# A nanobody against an acidic face of a carrier domain

A surface crowded with carboxylates poses a chemical problem: covering it displaces water from charged groups, and a binder must compensate for that loss. The target here, a carrier domain-containing protein from the Terrabacteria group, presented such a surface, with a few hydrophobic side chains among its aspartates and glutamates. All structures and binding outcomes described here were computed rather than measured.

Target sequence: MADERNEVLDAIRTRVASLTGKDASEFSEDTSFKDLQLKSVQYSQLTTYLEDEFDAEVPYMTFRRKETFGDAADYVVELLDM

Starting nanobody: QVQLQESGGGLVQAGESLRLSCAASGGTSSLRNMGWFRQAPGKEREFVASIRVSNGRTYAMDFVKGRFTISRDNSKNTLYLQMNSLKPEDTAVYYCAAGKSVRKIRSEEEVDYWGQGTQVTVSS

Predicted complex (target, then binder):
């Protein structure tokens, strides 16, 4: 449970770091997507990455509404068993 | 602590079928994904297919799609590879693999436990 959440959180931090040119160490579960001002294409690149990495369907519109990295990780963990 | 034991390998003629089995024991509740790899003589070990333990979703390389089917029996902690329409180029040692990470298995990076391997030889 916690291990799964941490793995998804790490994947989010790592991919966002790559997409923004920042270091993943700048991000935590409390990091706000709004504060990063991600573009729509970057959100899509993130959800596509998570779908491929975890072999899951990640509904874009629901994912897009998550406020923090932690909230997004919790959502994806729920999807892993569907 | 997790132990993986393959069985079902052997010598067959081209066009025939084999079913490989992999029995998992030990701390199997920690396993999230399982899969099969193979190593042909003189080649690097390569990924064949994998399955998510929790929901049975599968991922397989294009070269085996339509011929090989990965499956798992939750009640027996046993992974299977049904290999149909075998060709001489399928000759290899086949390895069972398992991972503790929720990331899907598609390379050795995701593998935490390996079996000893079972030889499959396909004669022309």
């Amino acid at each position: 449970m916690a291990d799964e959440r941490n793995e998804v959180l790490d994947a989010i931090r790592t991919r966002v770091a790559s997409l923004t040119g920042k270091d993943a160490s700048e991000f935590s579960e409390d990091t706000s997507f709004k504060d990063l001002q991600l573009k729509s294409v970057q959100y899509s690149q993130l959800t596509t990455y998570l779908e491929d990495e975890f072999d899951a369907e990640v509904p874009y519109m629901t994912f897009r509404r998550k406020e923090t990295f932690g909230d997004a990780a919790d959502y994806v963990v729920e999807l892993l068993d569907m | 602590q997790v132990q993986l034991q393959e069985s079902g390998g052997g010598l067959v003629q081209a066009g025939e079928s084999l079913r490989l089995s992999c029995a998992a024991s030990g701390g199997t509740s920690s396993l999230r994904n399982m899969g099969w790899f193979r190593q042909a003589p003189g080649k690097e070990r390569e990924f064949v297919a994998s399955i998510r333990v929790s929901n049975g979703r599968t991922y397989a390389m294009d070269f085996v799609k339509g011929r090989f089917t990965i499956s798992r029996d939750n009640s027996k902690n046993t992974l299977y590879l049904q290999m149909n329409s075998l060709k001489p180029e399928d000759t290899a040692v086949y390895y069972c693999a398992a991972g503790k990470s929720v990331r899907k298995i598609r390379s050795e990076e995701e593998v935490d436990y390996w079996g000893q391997g079972t030889q499959v030889t396909v004669s022309s």

Numbering is sequential along each chain, not an antibody scheme, and residues belong to the binder unless identified as the target's.

At the start, V102 in CDR3 rested against target E4, E7, F54 and L80, while R103, K104 and R106 formed salt bridges nearby. R32 in CDR1 paired with target E4, and CDR2 hydrogen-bonded to the target's backbone. Each variant was built on, and compared with, the best design so far, called the reference.

## 1. I105L/E110L

For I105L/E110L, the predicted outcome was a gain of affinity. Neither CDR3 position touched the target steadily before or after, so the contacts did not explain the gain. Both replacements were carried forward.

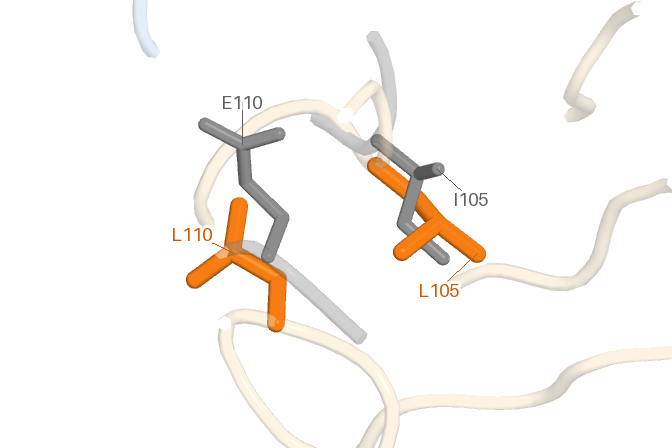
I105L/E110L, with old side chains gray and new ones orange; target residues, blue in other close-ups, are too distant to appear. Dashes in these pictures mark polar contacts in a single prediction; the discussion ignores those that don't recur across predictions.

## 2. R52A/S54N/R106K

When it came to R52A/S54N/R106K, modelled binding got worse. In CDR2, alanine lost R52's hydrogen bond to the backbone of target F54, and N54 only grazed target D81, which serine had hydrogen-bonded. In CDR3, K106 kept the positive charge but lost the salt bridges to target D52 and E53. Any of these losses could have contributed.

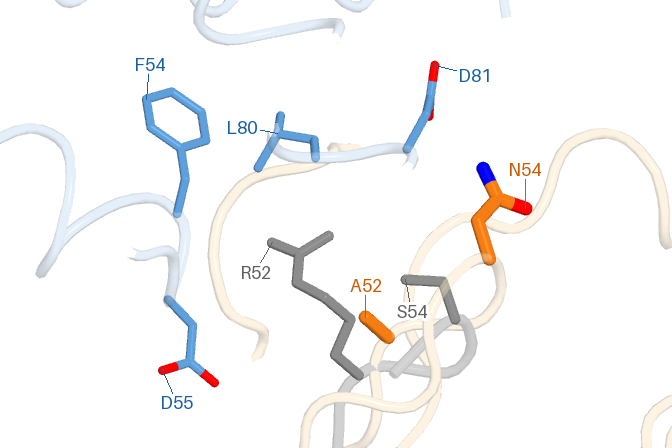
R52A and S54N beside target F54, D55, L80 and D81.

## 3. V102I

Against the target, V102I made for an essentially unchanged binder in the prediction. The larger side chain still met target E4, E7 and F54, but no longer L80. R52 gained a salt bridge to target D55 while S54 lost its hydrogen bond to target D81, so gains and losses may have cancelled. The reference kept valine.

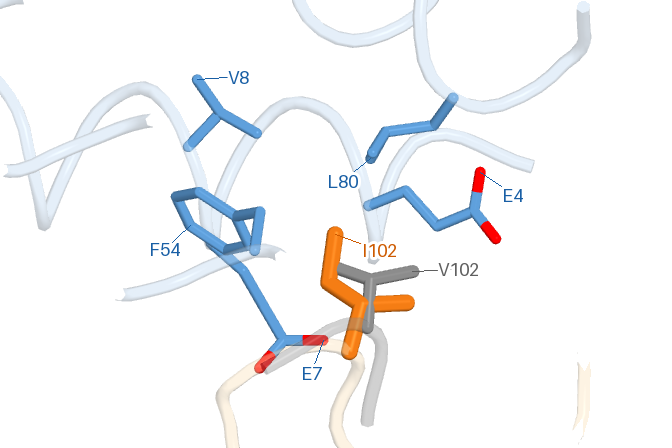
V102I among target E4, E7, V8, F54 and L80.

## 4. R32K/S54K/R106L

With R32K/S54K/R106L, the nanobody was expected to bind more poorly than the reference. K32 kept the salt bridge to target E4 but lost the one to target D81, which paired with K54 instead. Leucine at 106 gave up both bridges to target D52 and E53, a plausible cost, though this variant did not isolate it.

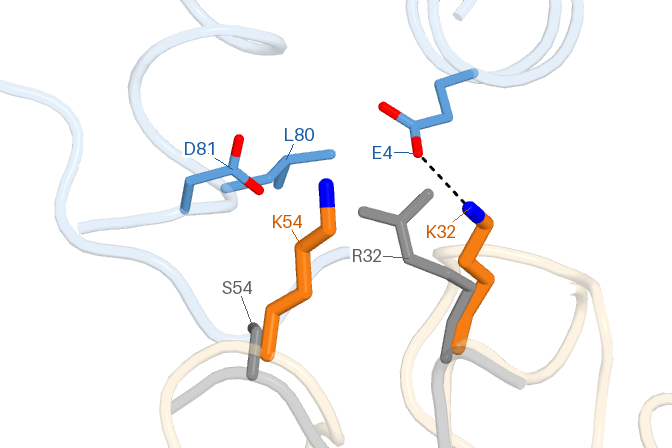
R32K and S54K near target E4, L80 and D81.

## 5. R32Y/V102M

The computed outcome of R32Y/V102M was a large loss of affinity. Tyrosine hydrogen-bonded to target E4 and lay against it, where arginine had formed salt bridges to target E4 and D81. Methionine kept most of valine's contacts but stopped packing against target E7. New salt bridges from R103 and K104 apparently could not compensate.

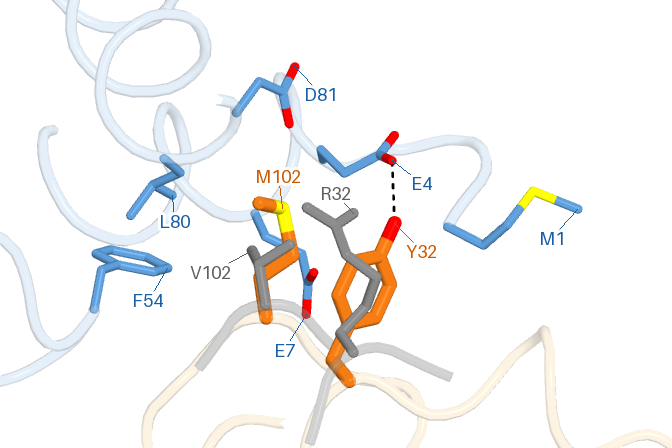
R32Y/V102M with target M1, E4, E7, F54, L80 and D81.

## 6. K104V

As for K104V, predicted binding stayed about where it was. Valine lost lysine's salt bridge and hydrogen bond to target D52, but kept the backbone-to-backbone bond with target E53 and leaned on target F54 and D55. R106 took over hydrogen bonding to the backbone of target D52, perhaps cushioning the change. The reference retained lysine.

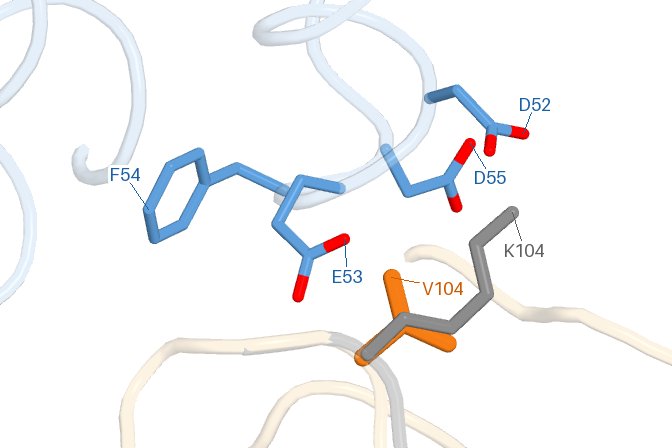
K104V alongside target D52, E53, F54 and D55.

## 7. S54N

S54N made for a better predicted binder and was carried forward. Asparagine, like serine, hydrogen-bonded to target D81, although serine's packing there was lost. The longer amide may have reached the carboxylate with better geometry, but the contacts alone did not explain the gain. This result suggested that the loss in variant 2 came from the accompanying replacements.

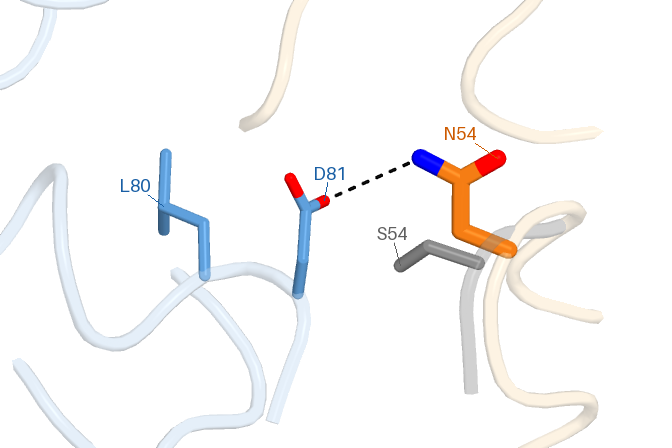
S54N next to target L80 and D81.

## 8. R52Y

With R52Y, the nanobody was modelled as a far poorer binder than the reference. Tyrosine preserved the hydrogen bond to the backbone of target F54, but merely lay against target D55, with which arginine now formed a salt bridge. R32 also lost its bridge to target D81. Position 52 therefore seemed to need charge as well as a hydrogen-bond donor.

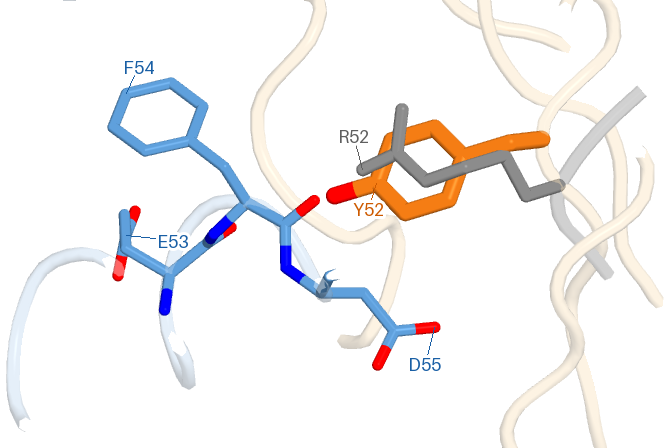
R52Y beside target E53, F54 and D55.

## 9. V102F/K104G

For V102F/K104G, the prediction was a large drop in affinity. Phenylalanine left target F54 and L80 and lay against target M1, D3, E4 and E7, as though too bulky for valine's place. Glycine kept only the backbone bond to target E53. Elsewhere, R32 lost both salt bridges and R52 changed partners, suggesting a wider shift of the interface.

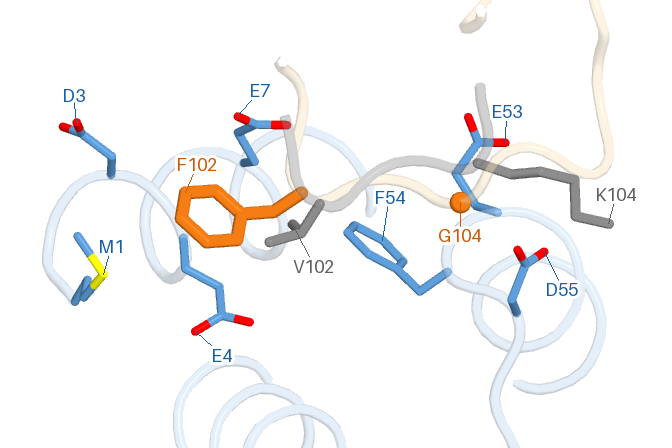
V102F/K104G with target M1, D3, E4, E7, E53, F54 and D55.

## 10. R106I

When it came to R106I, computed binding weakened. Arginine had spanned target D52 and E53, as its broad guanidinium group is suited to do, whereas isoleucine found no lasting contact. R32's bridge to target D81 also disappeared. This single replacement supported the suspicion that losing R106 had hurt variants 2 and 4.

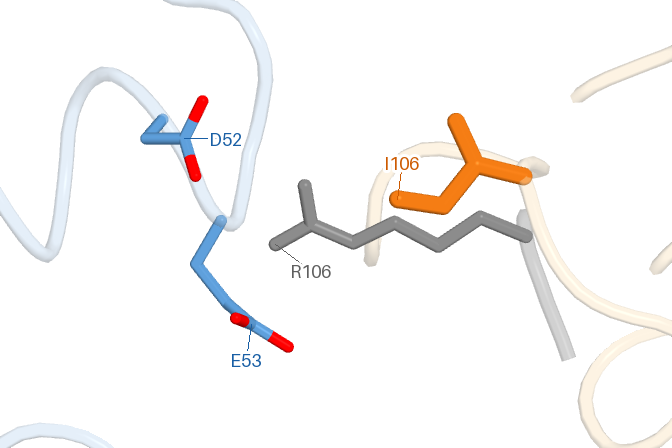
R106I near target D52 and E53.

## 11. R103Y/K104N

Against the target, R103Y/K104N made for a much worse predicted binder. Tyrosine added packing against target A11 but lost the salt bridge to target E53. Asparagine hydrogen-bonded to the target's backbone but lacked lysine's bridges to target D52 and D55. R106 also left its usual partners for target D55. Neutral contacts seemed a poor exchange for this network of charges.

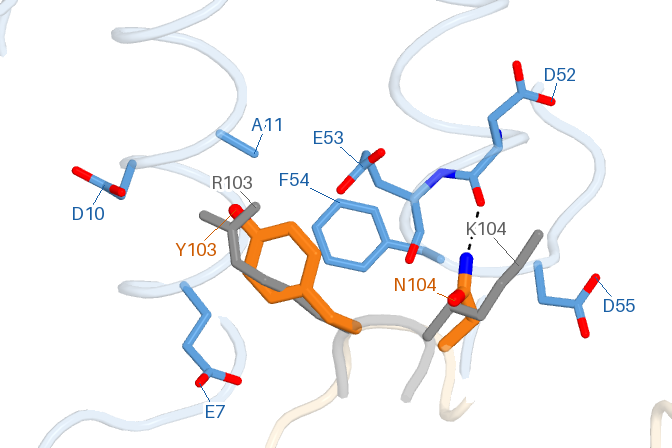
R103Y/K104N among target E7, D10, A11, D52, E53, F54 and D55.

## 12. V102A/R103M

With V102A/R103M, binding was expected to be far poorer than in the reference. Alanine no longer packed against target E7 or L80, and methionine touched target F54 but lost target E53 altogether. Hydrophobic contact and charge pairing diminished together, so their costs could not be separated.

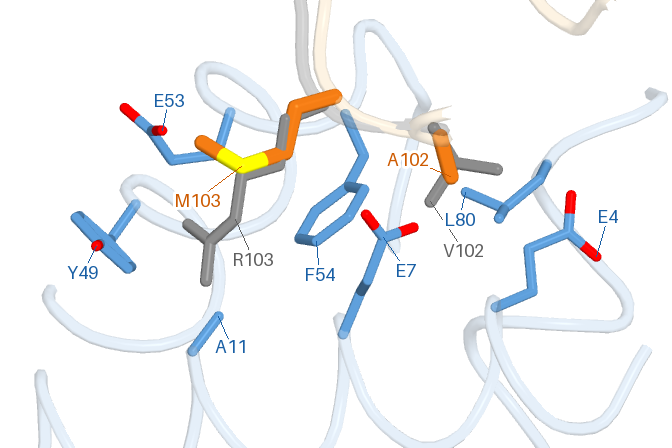
V102A/R103M with target E4, E7, A11, Y49, E53, F54 and L80.

## 13. K100H/S101I

The modelled outcome of K100H/S101I was a large loss of affinity. In CDR3, K100 had only brushed target E7, and histidine made no stable contact. Isoleucine replaced S101's hydrogen bond to that glutamate with packing. Covering a carboxylate with hydrocarbon while removing its partner was probably costly, although the reduced charge at 100 may also have mattered.

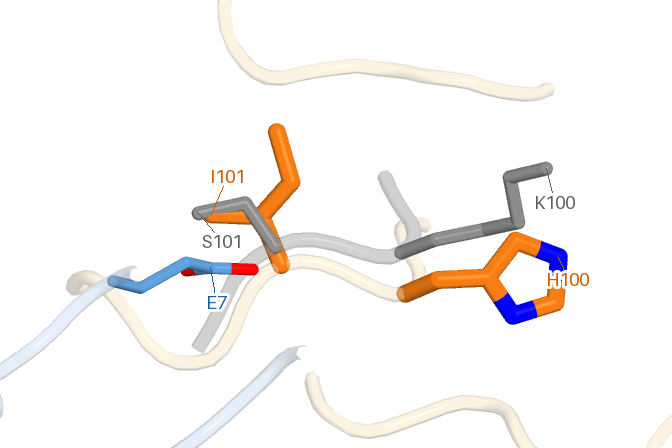
K100H/S101I beside target E7.

## 14. G99S/K100R/K104R

As for G99S/K100R/K104R, predicted binding improved, and all three replacements entered the reference. S99, like glycine, had no persistent target contact, and R100 only skimmed target E7. R104 kept the salt bridges to target D52 and D55 but lost lysine's hydrogen bond to the backbone of the former. The loop's charge was conserved, and these contacts offered no clear reason for the gain.

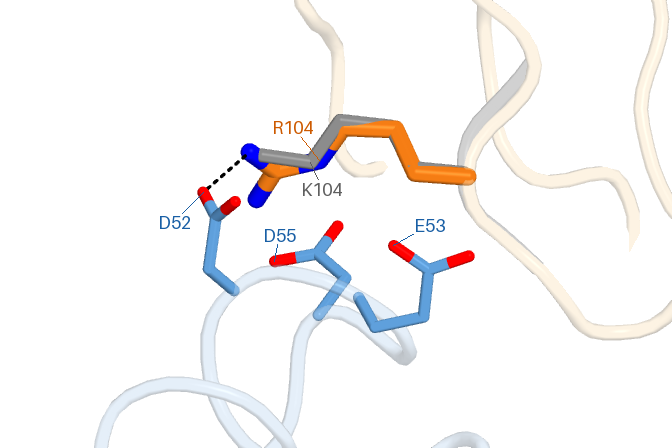
K104R alongside target D52, E53 and D55.

## 15. R32N/R52N/R103W

R32N/R52N/R103W made for a far worse binder in the prediction. Each CDR lost an arginine, and with it the salt bridging at that position. N32 had no steady partner, N52 hydrogen-bonded to target D55, and tryptophan spread over target E7, A11, Y49, E53 and F54. That broader packing apparently did not repay the lost charge pairing.

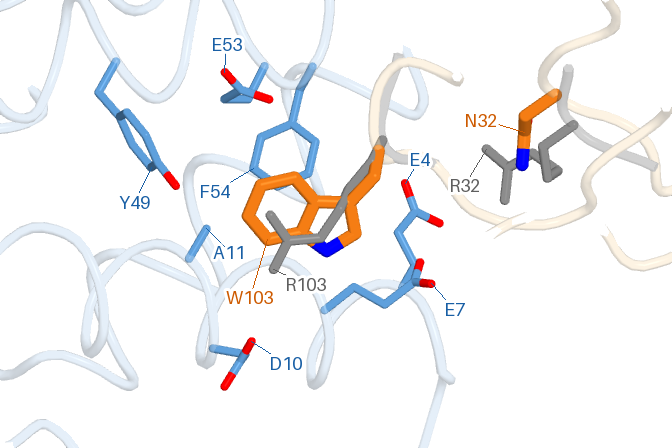
R32N and R103W with target E4, E7, D10, A11, Y49, E53 and F54.

## 16. V102I

Tried again, V102I was now expected to bind far more poorly than the reference. Isoleucine kept all of valine's partners, yet target D81 lost its salt bridges to R32 and R52 and its hydrogen bond to N54. The same replacement had been neutral in variant 3, so the newer interface may have been less able to accommodate an extra carbon.

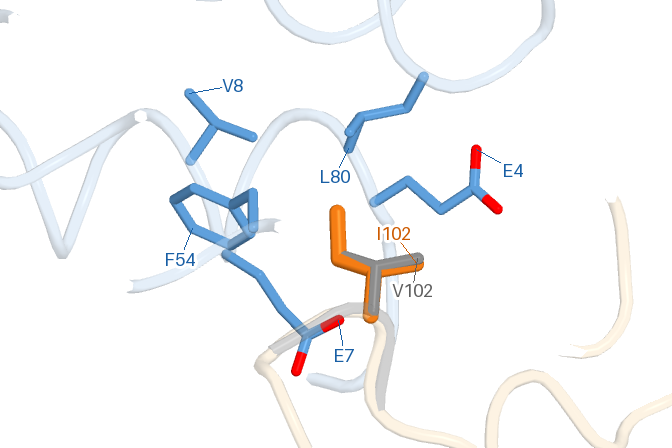
V102I surrounded by target E4, E7, V8, F54 and L80.

## 17. R100N/S101R

For R100N/S101R, the computed result was a steep fall in affinity. N100 lost the glancing contact with target E7, and R101 lay against that glutamate without forming a salt bridge or keeping serine's hydrogen bond. R52 and N54 also lost contacts with target D81. A positive charge near an acid seemed insufficient without suitable geometry.

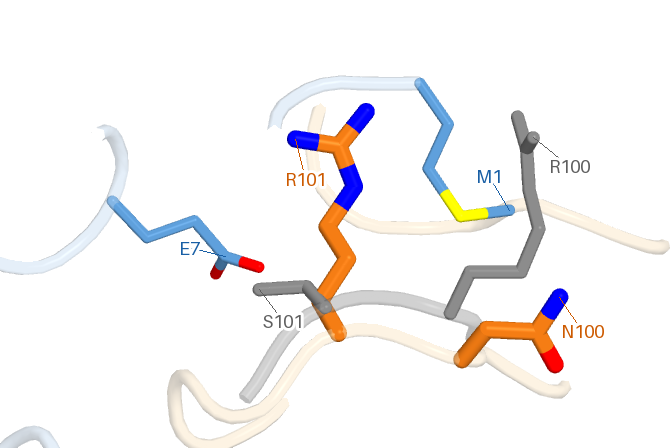
R100N/S101R near target M1 and E7.

## 18. S101G/R103G

When it came to S101G/R103G, predicted binding got much worse. The glycines removed the hydroxyl that bonded to target E7 and the arginine that engaged target E53 and F54, and may have loosened CDR3. The complex could not be modelled reliably, so the new contacts remained unknown.

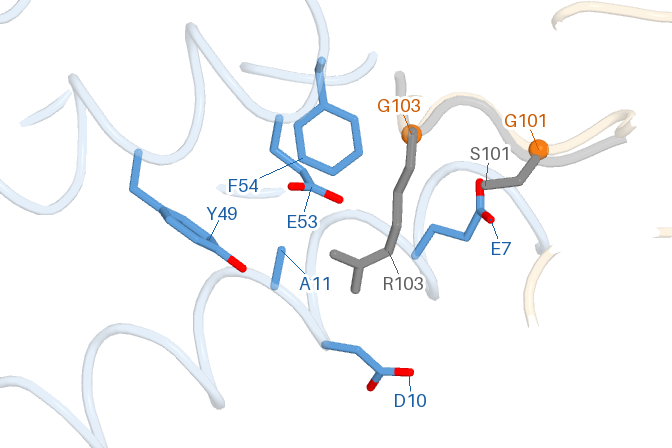
S101G/R103G with target E7, D10, A11, Y49, E53 and F54.

## The final design and what the target favored

The best design was variant 14, carrying S54N/G99S/K100R/K104R/I105L/E110L relative to the start. It was predicted to bind far better than the starting nanobody, with a confidently modelled interface.

Final sequence: QVQLQESGGGLVQAGESLRLSCAASGGTSSLRNMGWFRQAPGKEREFVASIRVNNGRTYAMDFVKGRFTISRDNSKNTLYLQMNSLKPEDTAVYYCAASRSVRRLRSEELVDYWGQGTQVTVSS

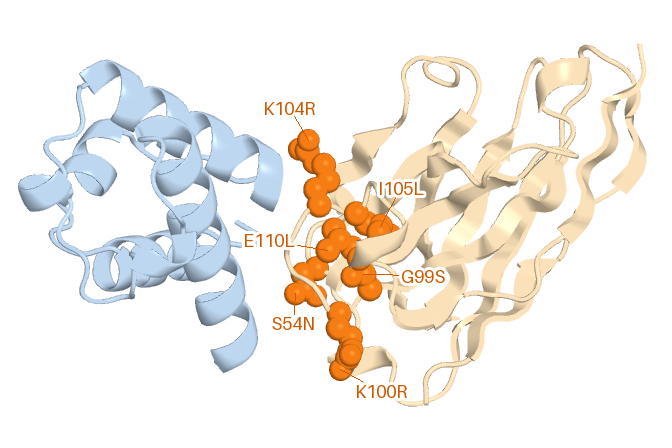
The final complex, with the target pale blue, the binder pale orange and side chains that differ from the start as orange spheres.

The predictions favored a compact hydrophobic contact surrounded by positive charges and hydrogen-bond donors. Valine at 102 fitted against target F54 and L80. Around it, R32 paired with target E4 and D81, R52 with target D55 and D81, R103 with target E53, and R106 with target D52 and E53. Small polar side chains suited two other positions, serine at 101 for target E7 and asparagine at 54 for target D81. Position 104 ended as arginine but had tolerated valine, perhaps because its bond to target E53 ran through the backbone.

The predictions disfavored neutral replacements for R52 or R106, and combinations that removed R32, R103 or S101, even when they added packing. No change of size at 102 helped, and even isoleucine, tolerated in one reference, was costly in another.